# Nanobody variants against a Methanosarcina zinc-binding protein

Target, a zinc-binding protein from Methanosarcina: MPESKSSSSDGTVLIFPCAGATNLGQLSTRLGIEMENRGLGTFKCTSGIGSQRSDFLIAAARCDKIIAIDGCDFNCSMKMLRRAGFEADRHIILTRELGMKLNRELNVPDTLLSESIEKLADKL

Starting nanobody (VHH), numbered sequentially along the chain: QVQLVETGGGLVQPGGSLRLSCTASGFTLSTYVNTWYRQAPGKQRELVAVISKDGKRINYTDSVRGRFTISRDNTKNMVYLQMNSLKPEDTAVYYCNVGDLNSWGQGTQVTVSS

In silico complex, binder last:
């Protein structure tokens, strides 16, 4: 029996991580994935915005809320969105929110992910 | 029946302006993302501009940014494309769409030549 799962009456939330080559850039991707797994939004490929793919631009214009997650103040995700004409409704900068410094430890520990989700829950 | 109709095309000289209009019958445009696409002869249809339901999110393809303005008037059930500083490269058939990408109207021809 088909269920009403196909109806999209709730607003769509899109999550654009920077996905940078640092500990917190990689954490931004892990957070996007975890937020999707928890039903808090849809993880989207930020480079699709930067490369001007029509389907990504239309999705970004259609959605109800945009969350940008940047690992640091360089703001790559937010800059890509702004260049495409979109502001994020929520902009999370992980160095600031978590009080952490960047390094090249690309394998994000599960405990860091768990702690980050809890700390950021009120801002999502 | 749902119908989108594009109007306002024409022949203009380089540097000129045109205002395209998109009207809808059978439904309300304000509940949709609205887009303008264009197709030049021998080329694929390309996105020109997109505007969100509430008008707060707007995107333009790079070749028209700063020259074209998409807007909507929900009280008239209309979407517009104001095209300024037109160039020969803007010559195309222009289509409005509600993001379904499967149904296209006849479009409106814009020709920019001296």
């Amino acid at each position: 029996m088909p269920e009403s799962k196909s109806s999209s009456s709730d607003g769509t939330v899109l999550i654009f991580p920077c996905a940078g080559a640092t500990n917190l850039g990689q954490l931004s991707t892990r957070l996007g994935i975890e937020m999707e797994n928890r039903g808090l939004g849809t993880f989207k490929c930020t480079s699709g915005i930067g490369s001007q793919r029509s389907d990504f631009l239309i999705a970004a214009a259609r959605c109800d809320k945009i969350i940008a997650i940047d690992g640091c103040d360089f703001n790559c995700s937010m800059k890509m969105l702004r260049r495409a004409g979109f502001e994020a409704d929520r902009h999370i900068i992980l160095t600031r929110e978590l009080g952490m410094k960047l390094n090249r430890e690309l394998n994000v520990p599960d405990t860091l992910l768990s702690e980050s989700i809890e700390k950021l829950a009120d801002k999502l | 029946q749902v119908q989108l109709v594009e109007t306002g095309g024409g022949l203009v000289q380089p540097g000129g302006s045109l205002r395209l209009s998109c009207t809808a019958s059978g439904f309300t445009l304000s509940t949709y993302v609205n887009t303008w696409y264009r197709q030049a002869p021998g080329k694929q249809r390309e996105l020109v501009a997109v505007i969100s339901k509430d008008g707060k999110r707007i995107n333009y393809t790079d070749s028209v940014r700063g020259r074209f303005t998409i807007s909507r008037d929900n009280t008239k059930n209309m979407v517009y494309l104001q095209m300024n500083s037109l160039k020969p490269e803007d010559t195309a058939v222009y289509y409005c769409n509600v993001g379904d990408l499967n149904s296209w109207g006849q479009g409106t021809q814009v020709t920019v030549s001296s």

All structures and effects on binding below are computed predictions, and none was measured.

## V33→Q/R57→W/N59→M

With V33→Q/R57→W/N59→M, predicted affinity fell far below that of the starting design. The binder's V33 (CDR1) had rested on target A61 and R62. In CDR2, R57 had formed a salt bridge with target D89, hydrogen-bonded to the backbone of A60 and C63, and leaned on A61, I66 and F86. Nearby N59 had touched target L57, A84 and F86 and hydrogen-bonded to the A84 backbone. The variant had no reliable pose, and the loss could not be assigned to any one mutation.

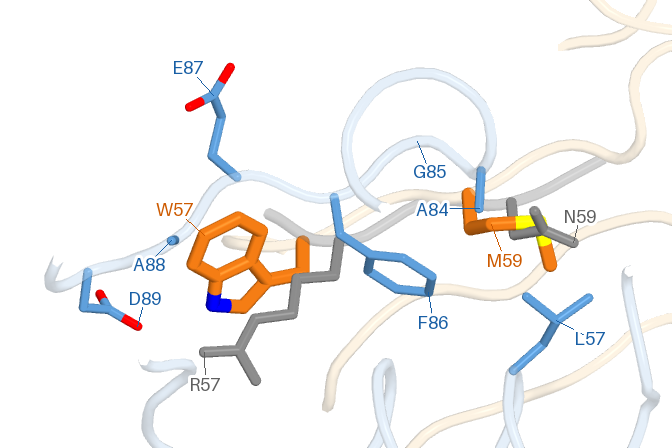
R57→W and N59→M near target L57, A84, F86 and D89, with old side chains gray, new ones orange and target residues blue. Throughout, dashed lines are the polar contacts of just the one model drawn; the text follows the consensus of the predictions, so the two can differ.

## V98→A

V98→A, in CDR3, weakened the modelled interaction and left the binder's placement uncertain. The valine had only grazed target R62, so contacts explained little. It may have supported the base of the loop.

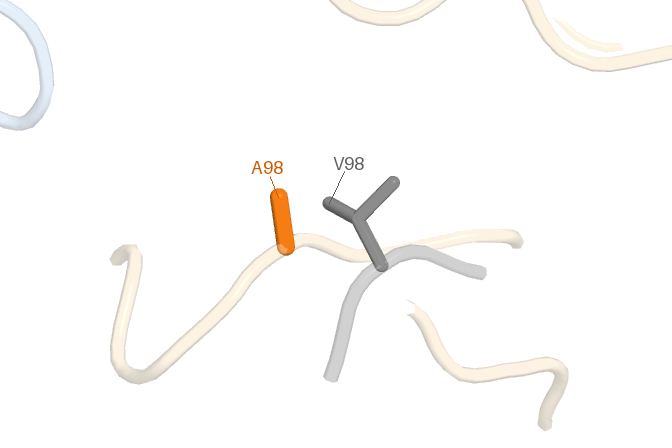
V98→A, with no target residue close enough to draw.

## S52→R/I58→P/N59→D

The CDR2 mutations S52→R/I58→P/N59→D were expected to hurt badly, and no dependable complex emerged. The binder's small S52 had sat against target A61, while its I58 had just brushed target A84 and G85. Arginine might crowd the first spot and proline distort the backbone. Aspartate also lacks the amide with which N59 could donate a hydrogen bond to target A84. These possibilities were not separated.

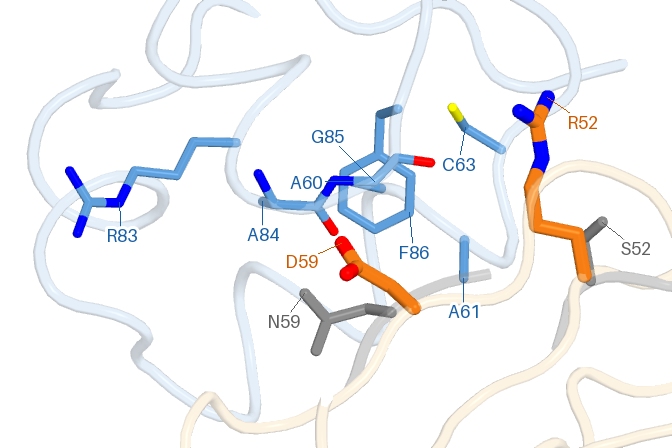
N59→D and S52→R, laid onto the earlier design's pose, near target A61, R83, A84 and F86.

## V33→I/R57→K/G99→Y

Predicted affinity decreased with V33→I/R57→K/G99→Y, and the binding geometry became unclear. Isoleucine added bulk against target A61 and R62. Lysine kept the charge at binder position 57 but lacked arginine's branched array of hydrogen-bond donors. Tyrosine replaced a flexible CDR3 glycine whose backbone had hydrogen-bonded to target R62. Any of these could have contributed.

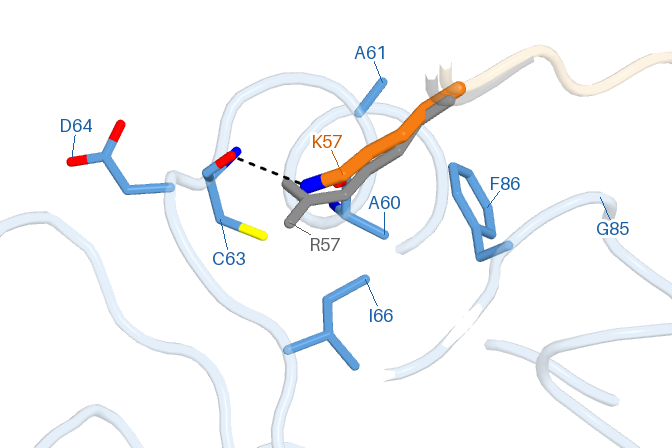
R57→K near target A60, C63, D64 and F86.

## V50→T

V50→T made the modelled interaction much weaker, with no trustworthy pose. This CDR2 valine had made only glancing contact with target A61. Threonine is nearly the same shape but swaps a methyl for a hydroxyl, which suggested that polarity was poorly tolerated beside this nonpolar part of the target helix.

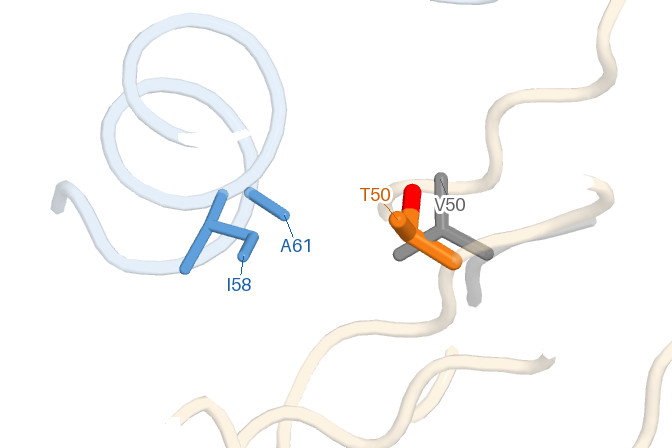
V50→T beside target I58 and A61.

## V33→L/R57→H/G99→R

A large drop in predicted affinity followed V33→L/R57→H/G99→R, and the binder could not be placed with confidence. Histidine, shorter than arginine and mostly neutral, was unlikely to preserve the salt bridge to target D89. The new R99 put positive charge where glycine had met target R62, and L33 enlarged a side chain already touching the helix. Their individual effects remained unknown.

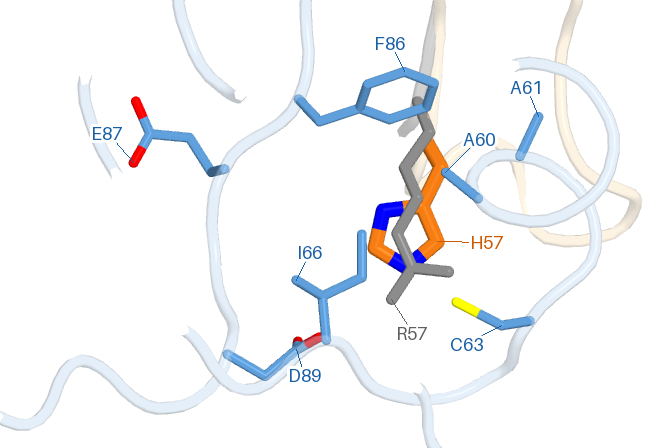
R57→H near target A60, C63, F86 and D89.

## V33→L/S52→Y/I58→V

V33→L/S52→Y/I58→V was expected to hurt severely and gave no settled pose. The binder's V33 and S52 had both lain against target A61, so enlarging them together may have held the binder away from the helix. The trimming of binder I58, at the edge of the interface, could not be ruled out as a cause.

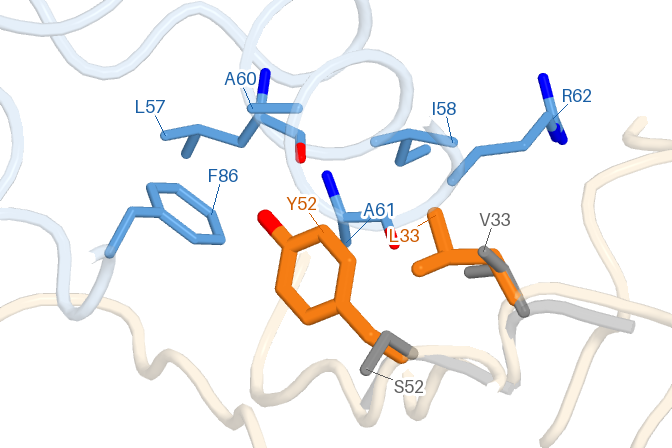
V33→L and S52→Y, laid onto the earlier design's pose, near target I58, A61 and R62.

## Y32→H

Y32→H strengthened the modelled interaction, and the variant became the running best. Neither tyrosine nor histidine at this CDR1 position touched the target consistently. Elsewhere, the binder's N59 gained a hydrogen bond to target Q52. The benefit may therefore have been indirect, through a small shift in how the binder sat.

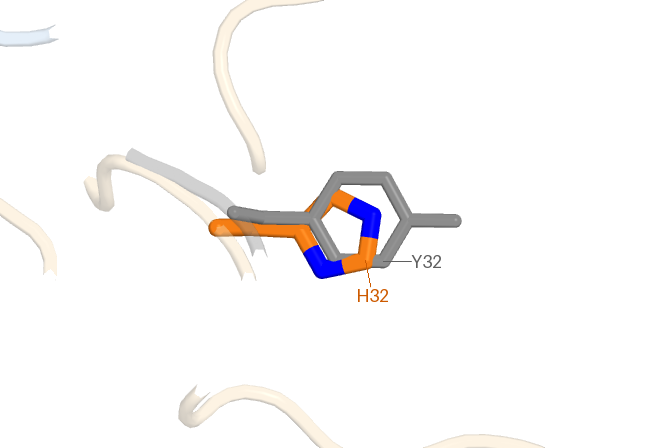
Y32→H, with no target residue within drawing range.

## S30→K/N34→M/N102→D

Added to H32, S30→K/N34→M/N102→D increased predicted affinity, and all three were carried forward. Binder positions 30 and 34 (CDR1) and 102 (CDR3) had no persistent target contact before or after, so the interface did not explain the gain. Position 34 usually points into a nanobody's core, where methionine might fit better than asparagine, but no variant isolated it.

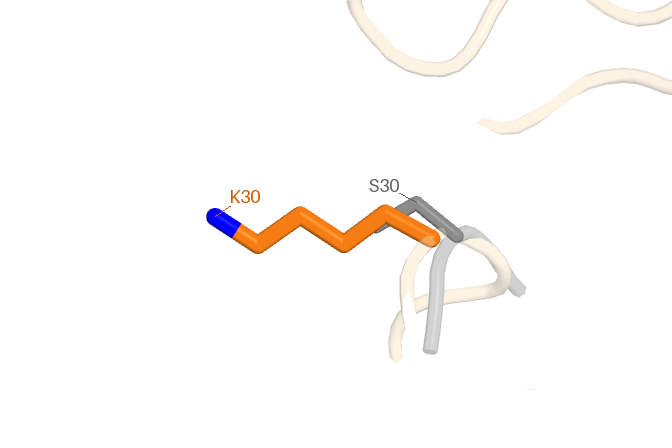
S30→K, with no target residue near enough to show.

## H32→Y

Reverting with H32→Y weakened the modelled interaction, so histidine stayed. In the running best, the binder's H32 now touched target M1, whereas tyrosine met P2 and S4. Contacts with a probably flexible N-terminus offered little explanation, but histidine had now been favored in both backgrounds.

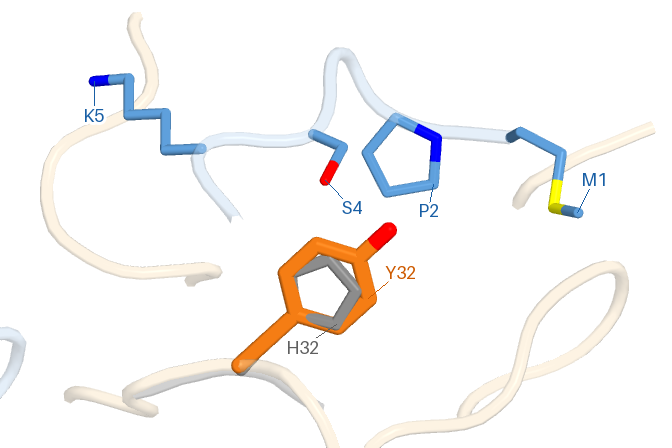
H32→Y near target M1, P2, S4 and K5.

## T31→S/T35→R/N59→D

T31→S/T35→R/N59→D sharply lowered predicted affinity, and the pose was no longer well defined. In CDR1, T31 had made no lasting target contact, but T35 had nestled against target I58, a nonpolar partner ill suited to a long, charged arginine. Aspartate again removed the amide from binder position 59, which had hydrogen-bonded to the target's A84 backbone. Both variants containing D59 fared poorly, though each carried other mutations.

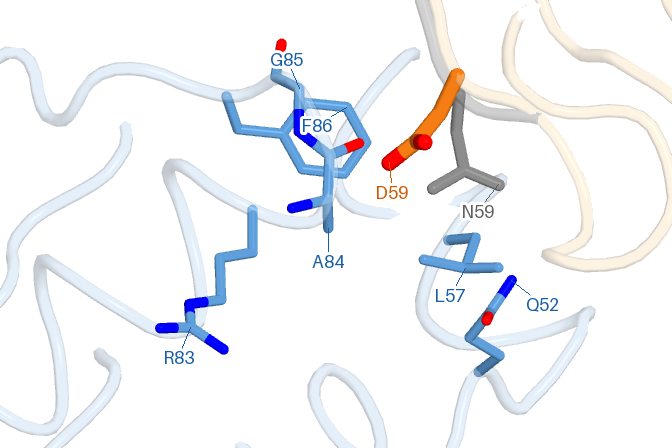
N59→D, laid onto the earlier design's pose, near target Q52, L57 and A84.

## N59→F/G99→P/L101→G

N59→F/G99→P/L101→G left predicted affinity about unchanged and was not adopted. F59 gave up the hydrogen bond to target A84 but lay against Q52, L57 and A84. In CDR3, P99 pressed on target I58, which glycine had only skimmed, and G101 lost a faint contact with target M1. The binder's D62 gained a hydrogen bond to target Q52 and its D100 a salt bridge to target R62, while its Y60 lost a backbone hydrogen bond to Q52. Gains and losses appeared to cancel.

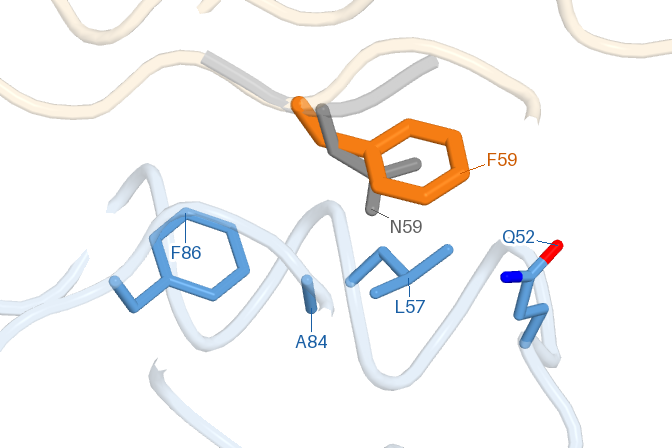
N59→F among target Q52, L57, A84 and F86.

## V33→Q

On its own, V33→Q was expected to hurt greatly, and it yielded no credible pose. Valine had offered a compact, nonpolar surface to target A61 and R62, and glutamine was probably too long or too polar there. This mutation might have sufficed to explain the first variant's loss, although the background differed.

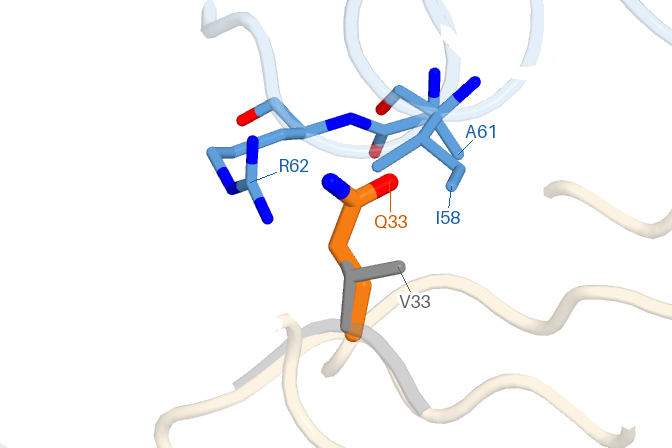
V33→Q, laid onto the earlier design's pose, beside target I58, A61 and R62.

## R57→V

The modelled interaction became far weaker with R57→V, and the binder's position was uncertain. A short hydrocarbon side chain could neither pair with target D89 nor hydrogen-bond to the backbone of A60 and C63. It also had less reach toward target I66 and F86. The result pointed to arginine as an anchor.

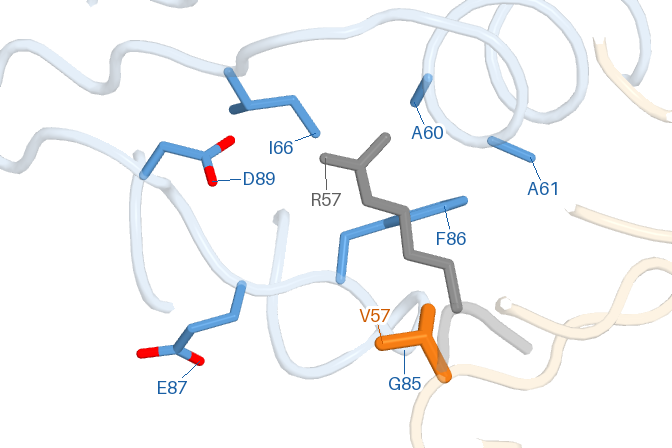
R57→V near target A60, I66, F86 and D89.

## V50→L

Predicted affinity increased with V50→L, making this variant the running best. In the preceding design, the binder's V50 had rested on target I58. Leucine kept that contact and also reached target L57. Together with the threonine result, this suggested that the position rewarded nonpolar coverage of the helix and had room for a longer side chain.

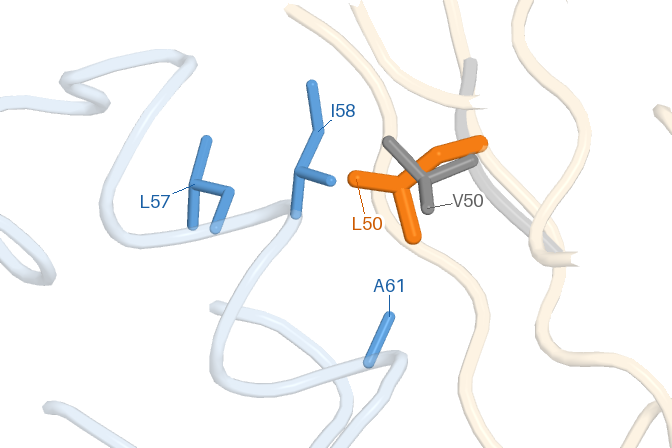
V50→L beside target L57, I58 and A61.

## R57→W

R57→W decreased predicted affinity and was discarded. Tryptophan settled against target F86 and E87, but the D89 salt bridge, the backbone hydrogen bonds to A60 and C63, and the contacts with A61 and I66 were gone. The large ring seemed to preserve some packing, which may be why a pose survived here and not with valine, but it did not replace arginine's polar interactions.

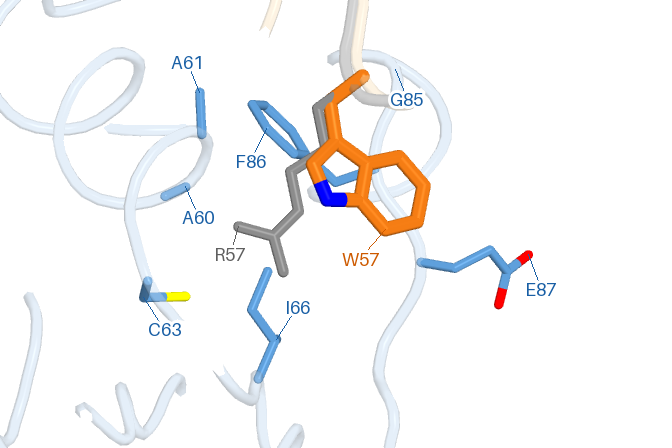
R57→W near target A60, C63, F86 and E87.

## The final design

The best design overall carried S30→K/Y32→H/N34→M/V50→L/N102→D. Its predicted affinity was far higher than that of the start, and its interface was modelled with confidence.

Final sequence: QVQLVETGGGLVQPGGSLRLSCTASGFTLKTHVMTWYRQAPGKQRELVALISKDGKRINYTDSVRGRFTISRDNTKNMVYLQMNSLKPEDTAVYYCNVGDLDSWGQGTQVTVSS

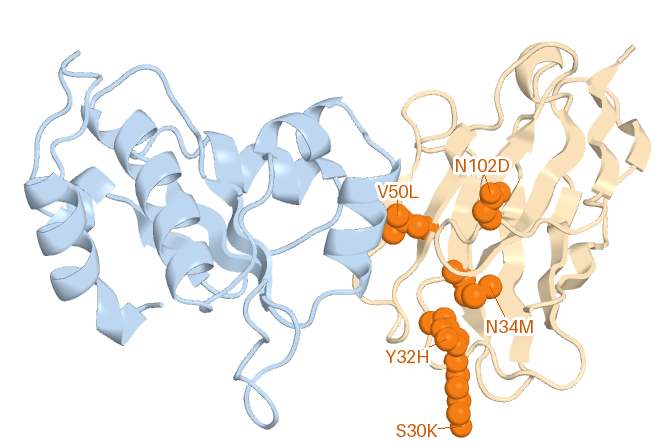
The whole final complex, with the target pale blue, the binder pale orange and side chains that differ from the start as orange spheres.

## What the predictions favored

The predictions favored compact, largely nonpolar side chains against the target helix spanning S54 to R62. The binder's V33 and S52 met target A61, its T35 and D100 met target I58, and framework L47 met target S54. Binder position 50 did best with leucine, covering target L57 and I58.

Beside that patch, the predictions favored arginine at binder position 57, pairing with target D89 and hydrogen-bonding to the backbone of A60 and C63. The binder's N59 linked to target Q52 and A84, supported by the Y60 backbone at Q52, although phenylalanine at 59 was tolerated alongside other mutations. Away from the main contacts, histidine was preferred to tyrosine at binder position 32, and K30, M34 and D102 were favored as a set.

The clearest things to avoid in the binder were replacing R57, putting a polar residue at 33 or 50, and shrinking V98. Bulky residues at 35 or 52 and aspartate at 59 also looked unfavorable, but were only tried in combination.